Biochemist: The target is an ECF-subfamily RNA polymerase sigma-70 factor from Sphingobacteriaceae: MDYQTLDEHELLALLRSDDQRAFDEIYARFHDFLFFYAYKLTQDESESRDILQALFVNLWTKRNELEIKGTILSYLHQGIKYGFLNEERRKTVVSKYKESLHKYLQEGYTHTEEAVFEKELIKRLRGLAEEMPGKSGQVFLMAHFDNLSISQIAELLDISEKTVRNLQSKAVKDVRLKLGLAIAIFLLIGANS

The starting design is a 63-residue minibinder: SLSEESKAALKRVYDMLRDASPEELREGASIFGLDTPENYERFRRELEALKERLRSYGVDPDQ

Here is the predicted structure of the unmutated complex.
Amino acid sequence: MDYQTLDEHELLALLRSDDQRAFDEIYARFHDFLFFYAYKLTQDESESRDILQALFVNLWTKRNELEIKGTILSYLHQGIKYGFLNEERRKTVVSKYKESLHKYLQEGYTHTEEAVFEKELIKRLRGLAEEMPGKSGQVFLMAHFDNLSISQIAELLDISEKTVRNLQSKAVKDVRLKLGLAIAIFLLIGANS
Amino acid sequence: SLSEESKAALKRVYDMLRDASPEELREGASIFGLDTPENYERFRRELEALKERLRSYGVDPDQ
């Protein structure tokens, strides 16, 4: 099984089933972005690694109870904010810079802000799929948004299940490339104060 | 100072941002509603800051 081609729904289902390769794939997909974000917040490698470690240990530990209503990214992004705020509370010395940042993150840690982020991400994922050439986008929408099985999609489109898997794999790869750039841009400029 | 693994992580994010075409930047920025003239100026500024940070760690941002 090529875990790099699995969509988030498939990865989460495998994660809940104690599949460590699904966990490793989630880590591989998001580590660089989450480290970059944590490092922007802390300005310190050791703190950033500690925050990420705690985040992923918690993800694995709670995997069987996990209810992610949005995307894996939005869940982990919020987890970084939470981890940063908790780490700052344990320090004996607080700089004015970190105090201002801490206050900003607490004020921005609302259900409304995360709900807007999540809704825009889902809207754009649909748009990316609609712009794909051929049947790749259609297969992605049917699998990801309509929750159709590979066999159902193959029947509806009058193509083989192997062809459906190939189209879905291509669509997932194309979405990941474009979404990865969008994530990097957001973390570079969208996550500042 | 940063570990080699952390330097590599930052470099991969920088490379992704550096290598994006103008159209790819516009599409990527629009996903989170960041497609504005102010945000493109901020992008340029922040990307340059990340580049200089990589240099300070001994990482060649241009390879």

What does the site look like?

Structural biologist: It is mostly helical. The target offers an aromatic patch at F33, F35, F36 and Y39, bordered by acidic D32 and E45, and a hydrophobic stretch from L179 to I189, with F117, L121 and R124 nearby. All the structures and binding outcomes here are computed, and none has been measured.

Biochemist: The first trial is S6->D + M16->Q, in the binder's first helix. S6 touches target F35 and hydrogen-bonds to E45, while M16 rests against target F33, G180 and L181. Keep, cut, or indifferent?

Structural biologist: Cut; predicted binding worsens sharply. D6 trades target E45 for a salt bridge with R49, Q16 retains only target L181, and binder S3 loses its hydrogen bonds to target E45. A polar amide may suit methionine's greasy surroundings poorly, though the paired mutations leave the cause open. The starting design remains the incumbent, our best so far.

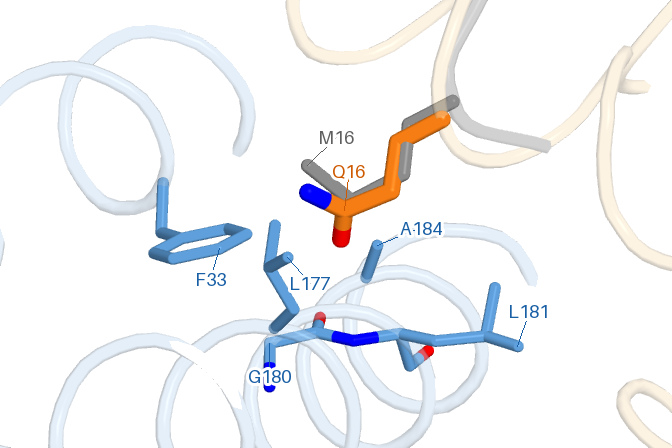
M16->Q near target F33, G180 and L181, with the old side chain gray, the new one orange and target residues blue. These views use one predicted model apiece and draw its polar contacts as dashes; some don't hold up in repeat predictions, and the text doesn't count them.

Biochemist: Next is R12->E + F32->I. In helix 1, R12 forms a salt bridge with target D32; in helix 2, F32 nestles among target F117, L121, A182 and F186. Is binding diminished?

Structural biologist: Yes, greatly diminished in the prediction, and the binder cannot be placed reliably. Charge repulsion at target D32 and the loss of a ring from a hydrophobic pocket are both plausible causes.

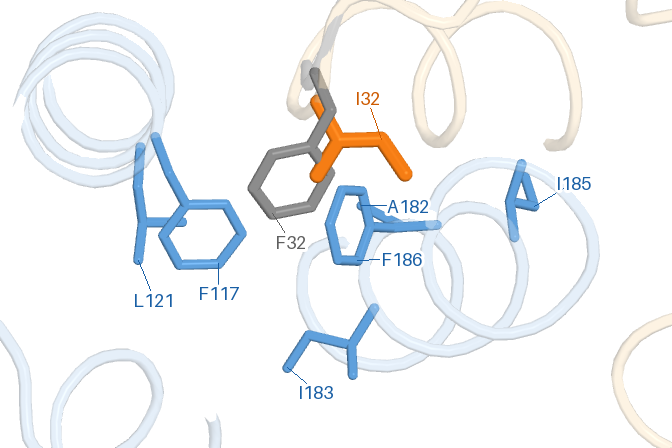
F32->I laid onto the earlier design's pose, among target F117, L121, A182 and F186.

Biochemist: R12->L + F32->S replaces the same salt-bridging arginine and pocket-filling ring. What is the expected affinity change?

Structural biologist: A large decrease, again without a trustworthy pose. Leucine cannot pair with target D32, and small, polar serine would leave the pocket largely empty. Either could be responsible.

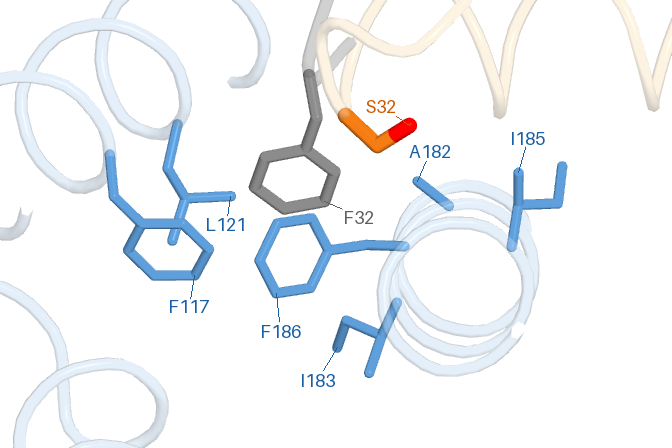
F32->S overlaid on the earlier design's pose, with target F117, L121, A182 and F186.

Biochemist: Binder I31, in helix 2, touches target R124 and A182. What's the verdict on I31->L?

Structural biologist: Indifferent: no real change in predicted binding, so I31 stays. Leucine reaches the same partners, suggesting that this spot accepts either branching pattern in a hydrophobic side chain of that size.

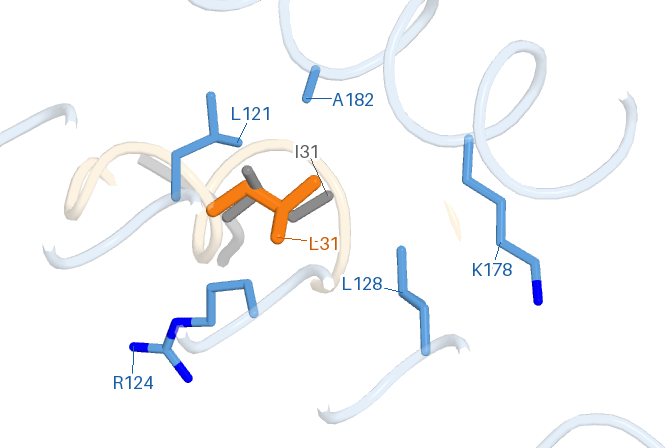
I31->L beside target R124 and A182.

Biochemist: Back to binder S6, which contacts target F35 and hydrogen-bonds to E45. Does binding get worse or better with S6->K?

Structural biologist: Worse, the prediction says. K6 still touches target F35 and E45, but its hydrogen bond goes to target H31. A nearby acid might seem to welcome lysine, yet its long side chain may fit poorly where serine sits.

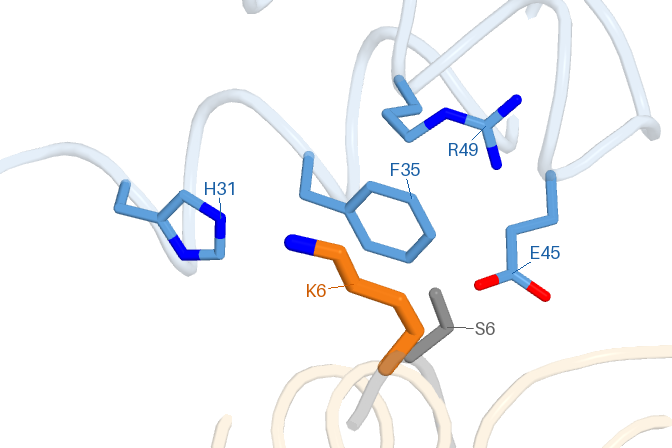
S6->K among target H31, F35, E45 and R49.

Biochemist: Binder A20, in the loop after helix 1, leans on target L181. Give me a call on A20->Q.

Structural biologist: Cut; modelled binding worsens greatly. No dependable pose emerges, so I can only infer that glutamine is too large for this spot.

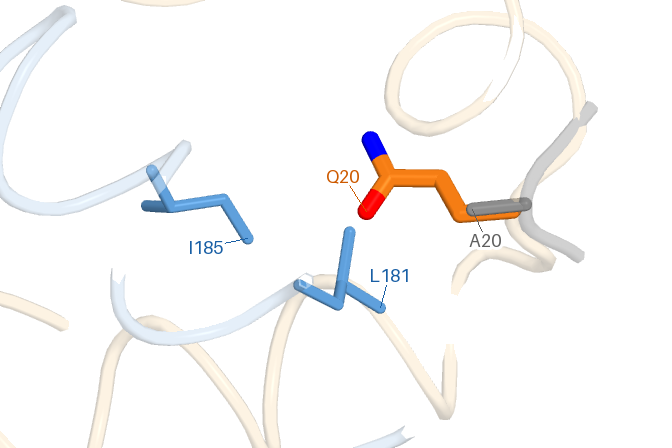
A20->Q near target L181 and I185.

Biochemist: A20->F puts a hydrophobic ring in place of that same methyl group beside target L181. Is binding diminished?

Structural biologist: Yes, predicted binding falls steeply. F20 reaches target L181 and I185, but binder L17 loses target I185 and binder M16 loses target G180. Since polar and hydrophobic replacements both fare badly, size is the likely problem, and added contacts need not mean a better fit.

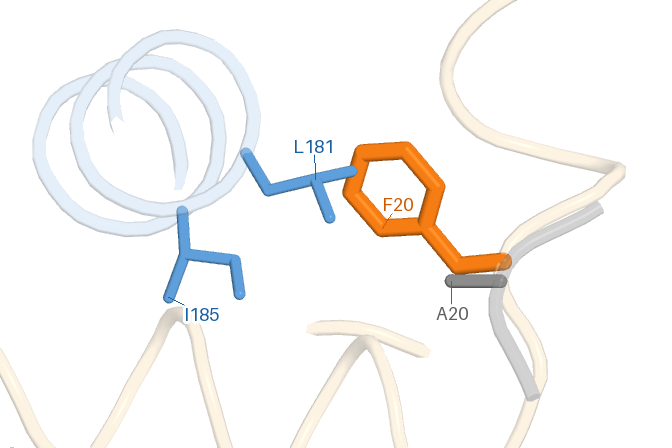
A20->F beside target L181 and I185.

Biochemist: In helix 3, binder R53 only grazes target Y39 and Q43. What affinity change is expected for R53->Q?

Structural biologist: A predicted increase, making this the incumbent. Q53 settles against target Y39 and hydrogen-bonds to Q43, although binder A9 eases away from target D32. A shorter, uncharged side chain seems to sit more comfortably against the tyrosine ring.

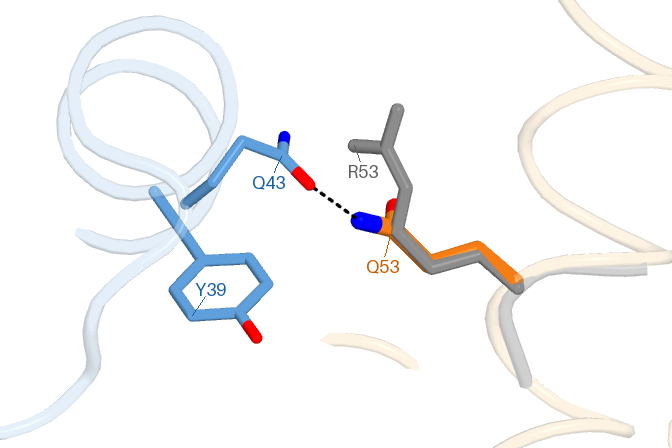
R53->Q next to target Y39 and Q43.

Biochemist: Binder A9, in helix 1, now just brushes target H31, D32 and F35. What's the binding verdict on A9->N?

Structural biologist: Indifferent: computed binding hardly moves, and A9 stays. Asparagine makes fuller contact with target D32 and F35, while binder V13 loses its contact with that aspartate. The gain and loss may cancel.

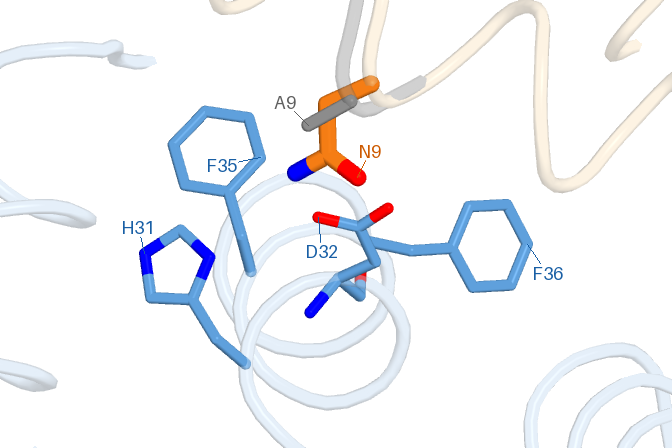
A9->N near target H31, D32 and F35.

Biochemist: Now S6->D + Q53->R. S6 touches target F35 and hydrogen-bonds to E45; Q53 touches target Y39 and hydrogen-bonds to Q43. Worse or better?

Structural biologist: Much worse, by the prediction. The binder shifts, putting D6 against target I122 and R53 against target E114, with a salt bridge to E118. Binder L10 leaves target F36 and Y39. Undoing the favorable glutamine may contribute, but I cannot pin the shift on either mutation.

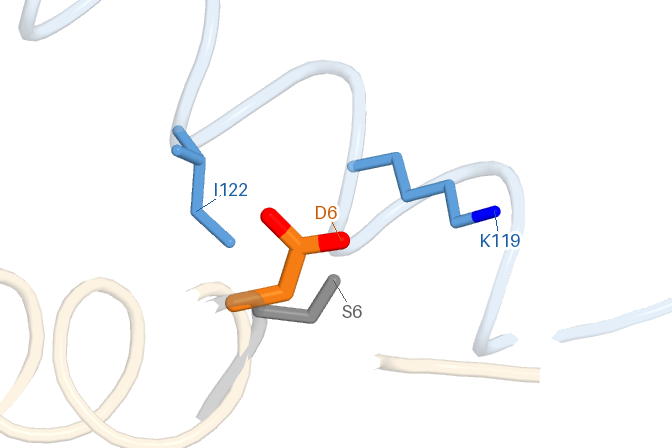
S6->D near target K119 and I122, with the old binder laid onto the new pose.

Biochemist: Binder Y57, in helix 3, lies against target Y39 and hydrogen-bonds to it. Keep, cut, or indifferent on Y57->V?

Structural biologist: Keep; predicted binding improves, and V57 joins Q53 in the incumbent. Valine scarcely reaches target Y39, while binder V13 gains contact with target F33. The local contacts don't explain the improvement; perhaps removing a bulky ring lets the helices settle better.

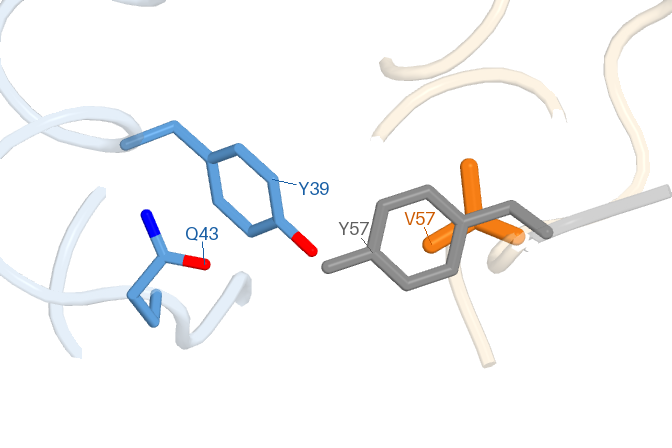
Y57->V near target Y39 and Q43.

Biochemist: Binder S30, in helix 2, makes a backbone hydrogen bond to target R124. Does S30->A diminish binding?

Structural biologist: No, modelled binding is about the same, and the incumbent stands. The hydrogen bond survives, presumably because it needs no serine hydroxyl. Binder E27 loses contact with target L128 and K178 at little apparent cost.

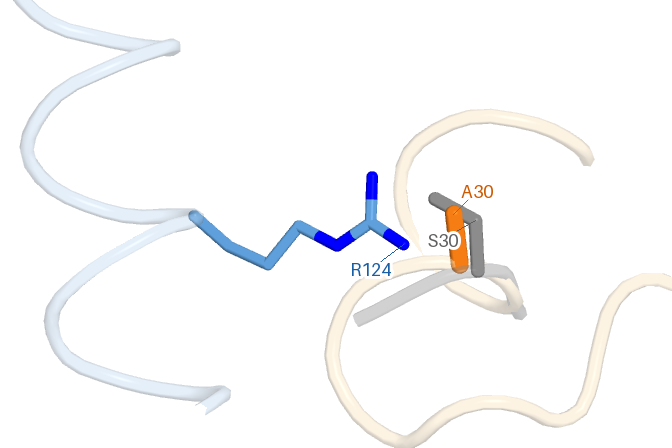
S30->A beside target R124.

Biochemist: Then F32->I + E46->L. F32 now sits among target L73, F117, A182, I183 and F186. E46, in helix 3, touches target L188 and I189 and forms a salt bridge with K40. What is the expected affinity change?

Structural biologist: A large decrease, with no credible pose to inspect. Every variant lacking binder F32 has fared this way, which suggests the ring matters. Each also removes a salt-bridging residue, however, so the ring's contribution is not isolated.

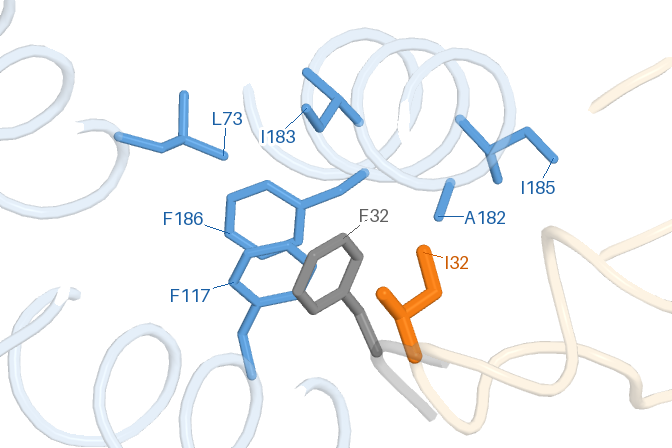
F32->I among target L73, F117, A182, I183 and F186.

Biochemist: Binder N39, in helix 3, rests on target I189. What's the verdict on N39->G?

Structural biologist: Unfavorable: weaker predicted binding. Glycine all but loses target I189, and binder E27 slips off target L128 and K178. Removing the side chain probably costs packing, and glycine's flexibility may also loosen the helix.

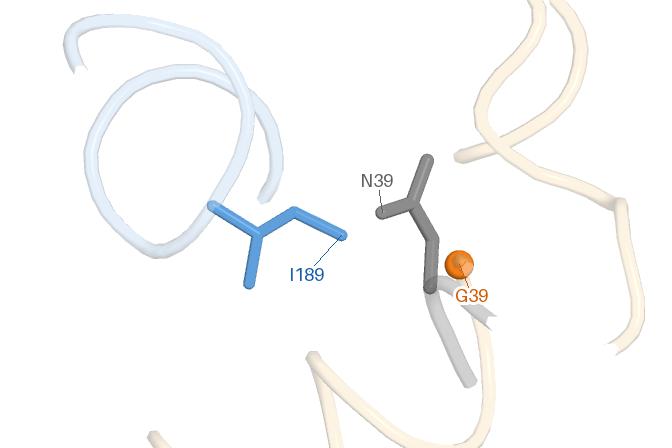
N39->G next to target I189.

Biochemist: Consider S30->W + L50->F. S30 has its backbone bond to target R124, and L50, in helix 3, touches target F36. Does binding get worse or better?

Structural biologist: Better, according to the prediction, and both enter the incumbent. W30 keeps the backbone bond and lies against target R124 and L128, while F50 spans target F36 and L188. Binder F32 gains target L179, though binder I31 and F43 lose packing against target R124 and I189, respectively. The larger rings plausibly cover more nonpolar surface, but neither can take sole credit.

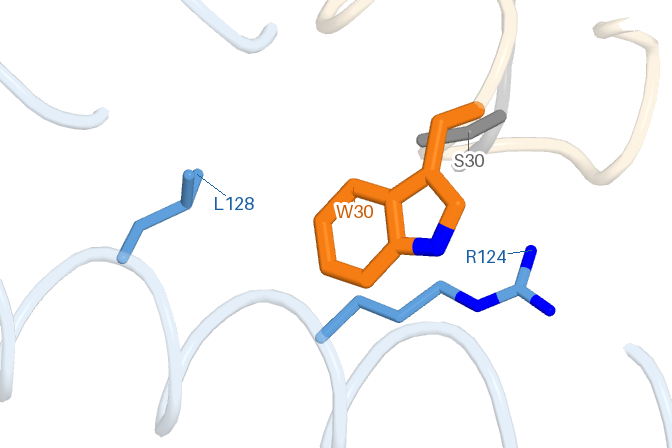
S30->W beside target R124 and L128.

Biochemist: In helix 1, A9 skims target H31, D32 and F35, and V13 contacts target D32, F33 and F36. Your call on A9->M + V13->Y?

Structural biologist: Cut; computed binding worsens greatly. M9 meets target D32 and F35, and Y13 keeps valine's partners. But binder S6 loses packing against target E45, and binder M16 against target G180. The combined bulk may wedge this helix away from the surface.

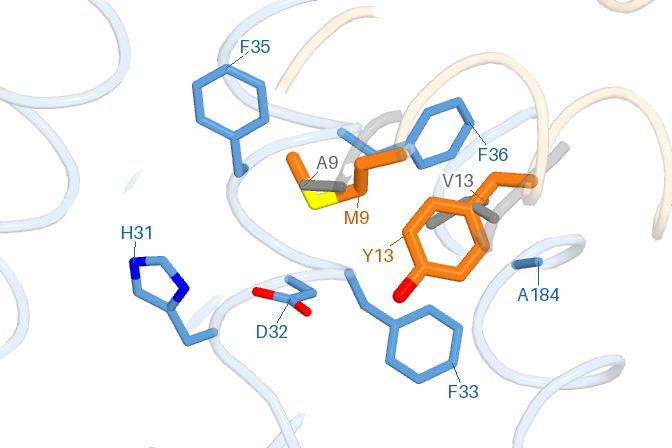
A9->M + V13->Y against target D32, F33, F35 and F36.

Biochemist: Binder Q53 lies on target Y39 and hydrogen-bonds to Q43. Is binding diminished with Q53->T?

Structural biologist: No, it is predicted to be essentially unchanged, so Q53 stays. Threonine keeps the contact with target Y39 without the hydrogen bond. That suggests glutamine's advantage over arginine lies more in fit or neutrality than in that bond.

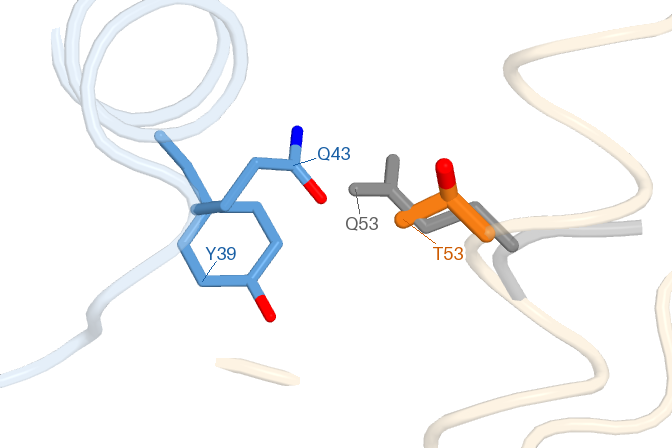
Q53->T near target Y39 and Q43.

Biochemist: Now S6->D alone, replacing the serine that touches target F35 and hydrogen-bonds to E45. What affinity change is expected?

Structural biologist: None to speak of in the prediction, so S6 stays. D6 touches both residues, and a salt bridge with target R49 may offset the lost hydrogen bond and repulsion from target E45. This casts suspicion on its earlier companions, M16->Q and Q53->R, although those trials start from different incumbents.

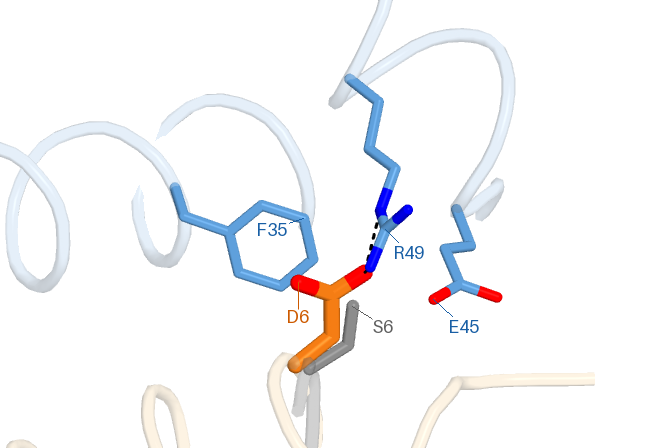
S6->D among target F35, E45 and R49.

Biochemist: Which design comes out best overall?

Structural biologist: The one carrying S30->W + L50->F + R53->Q + Y57->V, with a confidently modelled interface and far better predicted binding than the start: SLSEESKAALKRVYDMLRDASPEELREGAWIFGLDTPENYERFRRELEAFKEQLRSVGVDPDQ

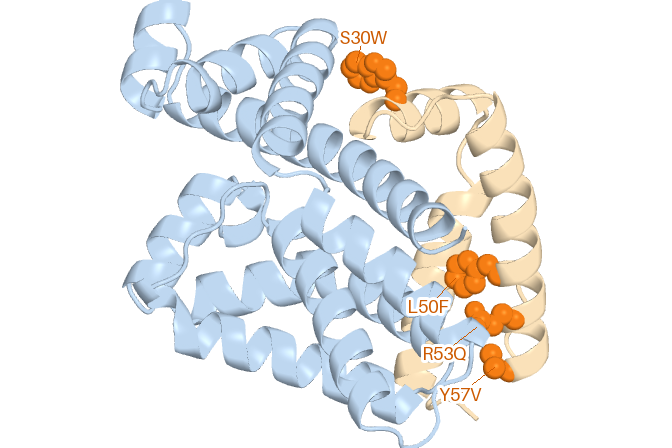
The final complex, with the target pale blue, the binder pale orange and side chains that differ from the start as orange spheres.

Biochemist: So what does this target want from a binder?

Structural biologist: The predictions favor broad hydrophobic coverage. Binder L10, V13 and M16 cover the target's aromatic patch, and binder F32 fills the pocket around target F117 and F186. Aromatics at binder positions 30 and 50 are favored as a pair, while position 31 accepts isoleucine or leucine. Around that core, the favored design keeps hydrogen bonds from S3 and S6 to target E45, and salt bridges from R12, E27 and E46 to target D32, K178 and K40, respectively.

Elsewhere on the binder, the predictions favor restraint: a short side chain at 6, alanine at 20, glutamine or threonine at 53, and valine over tyrosine at 57. They argue against lysine at 6, bulk at 20, glycine at 39 and enlarging 9 and 13 together. Replacing R12, M16, F32 or E46 also looks risky, though that evidence comes only from paired mutations.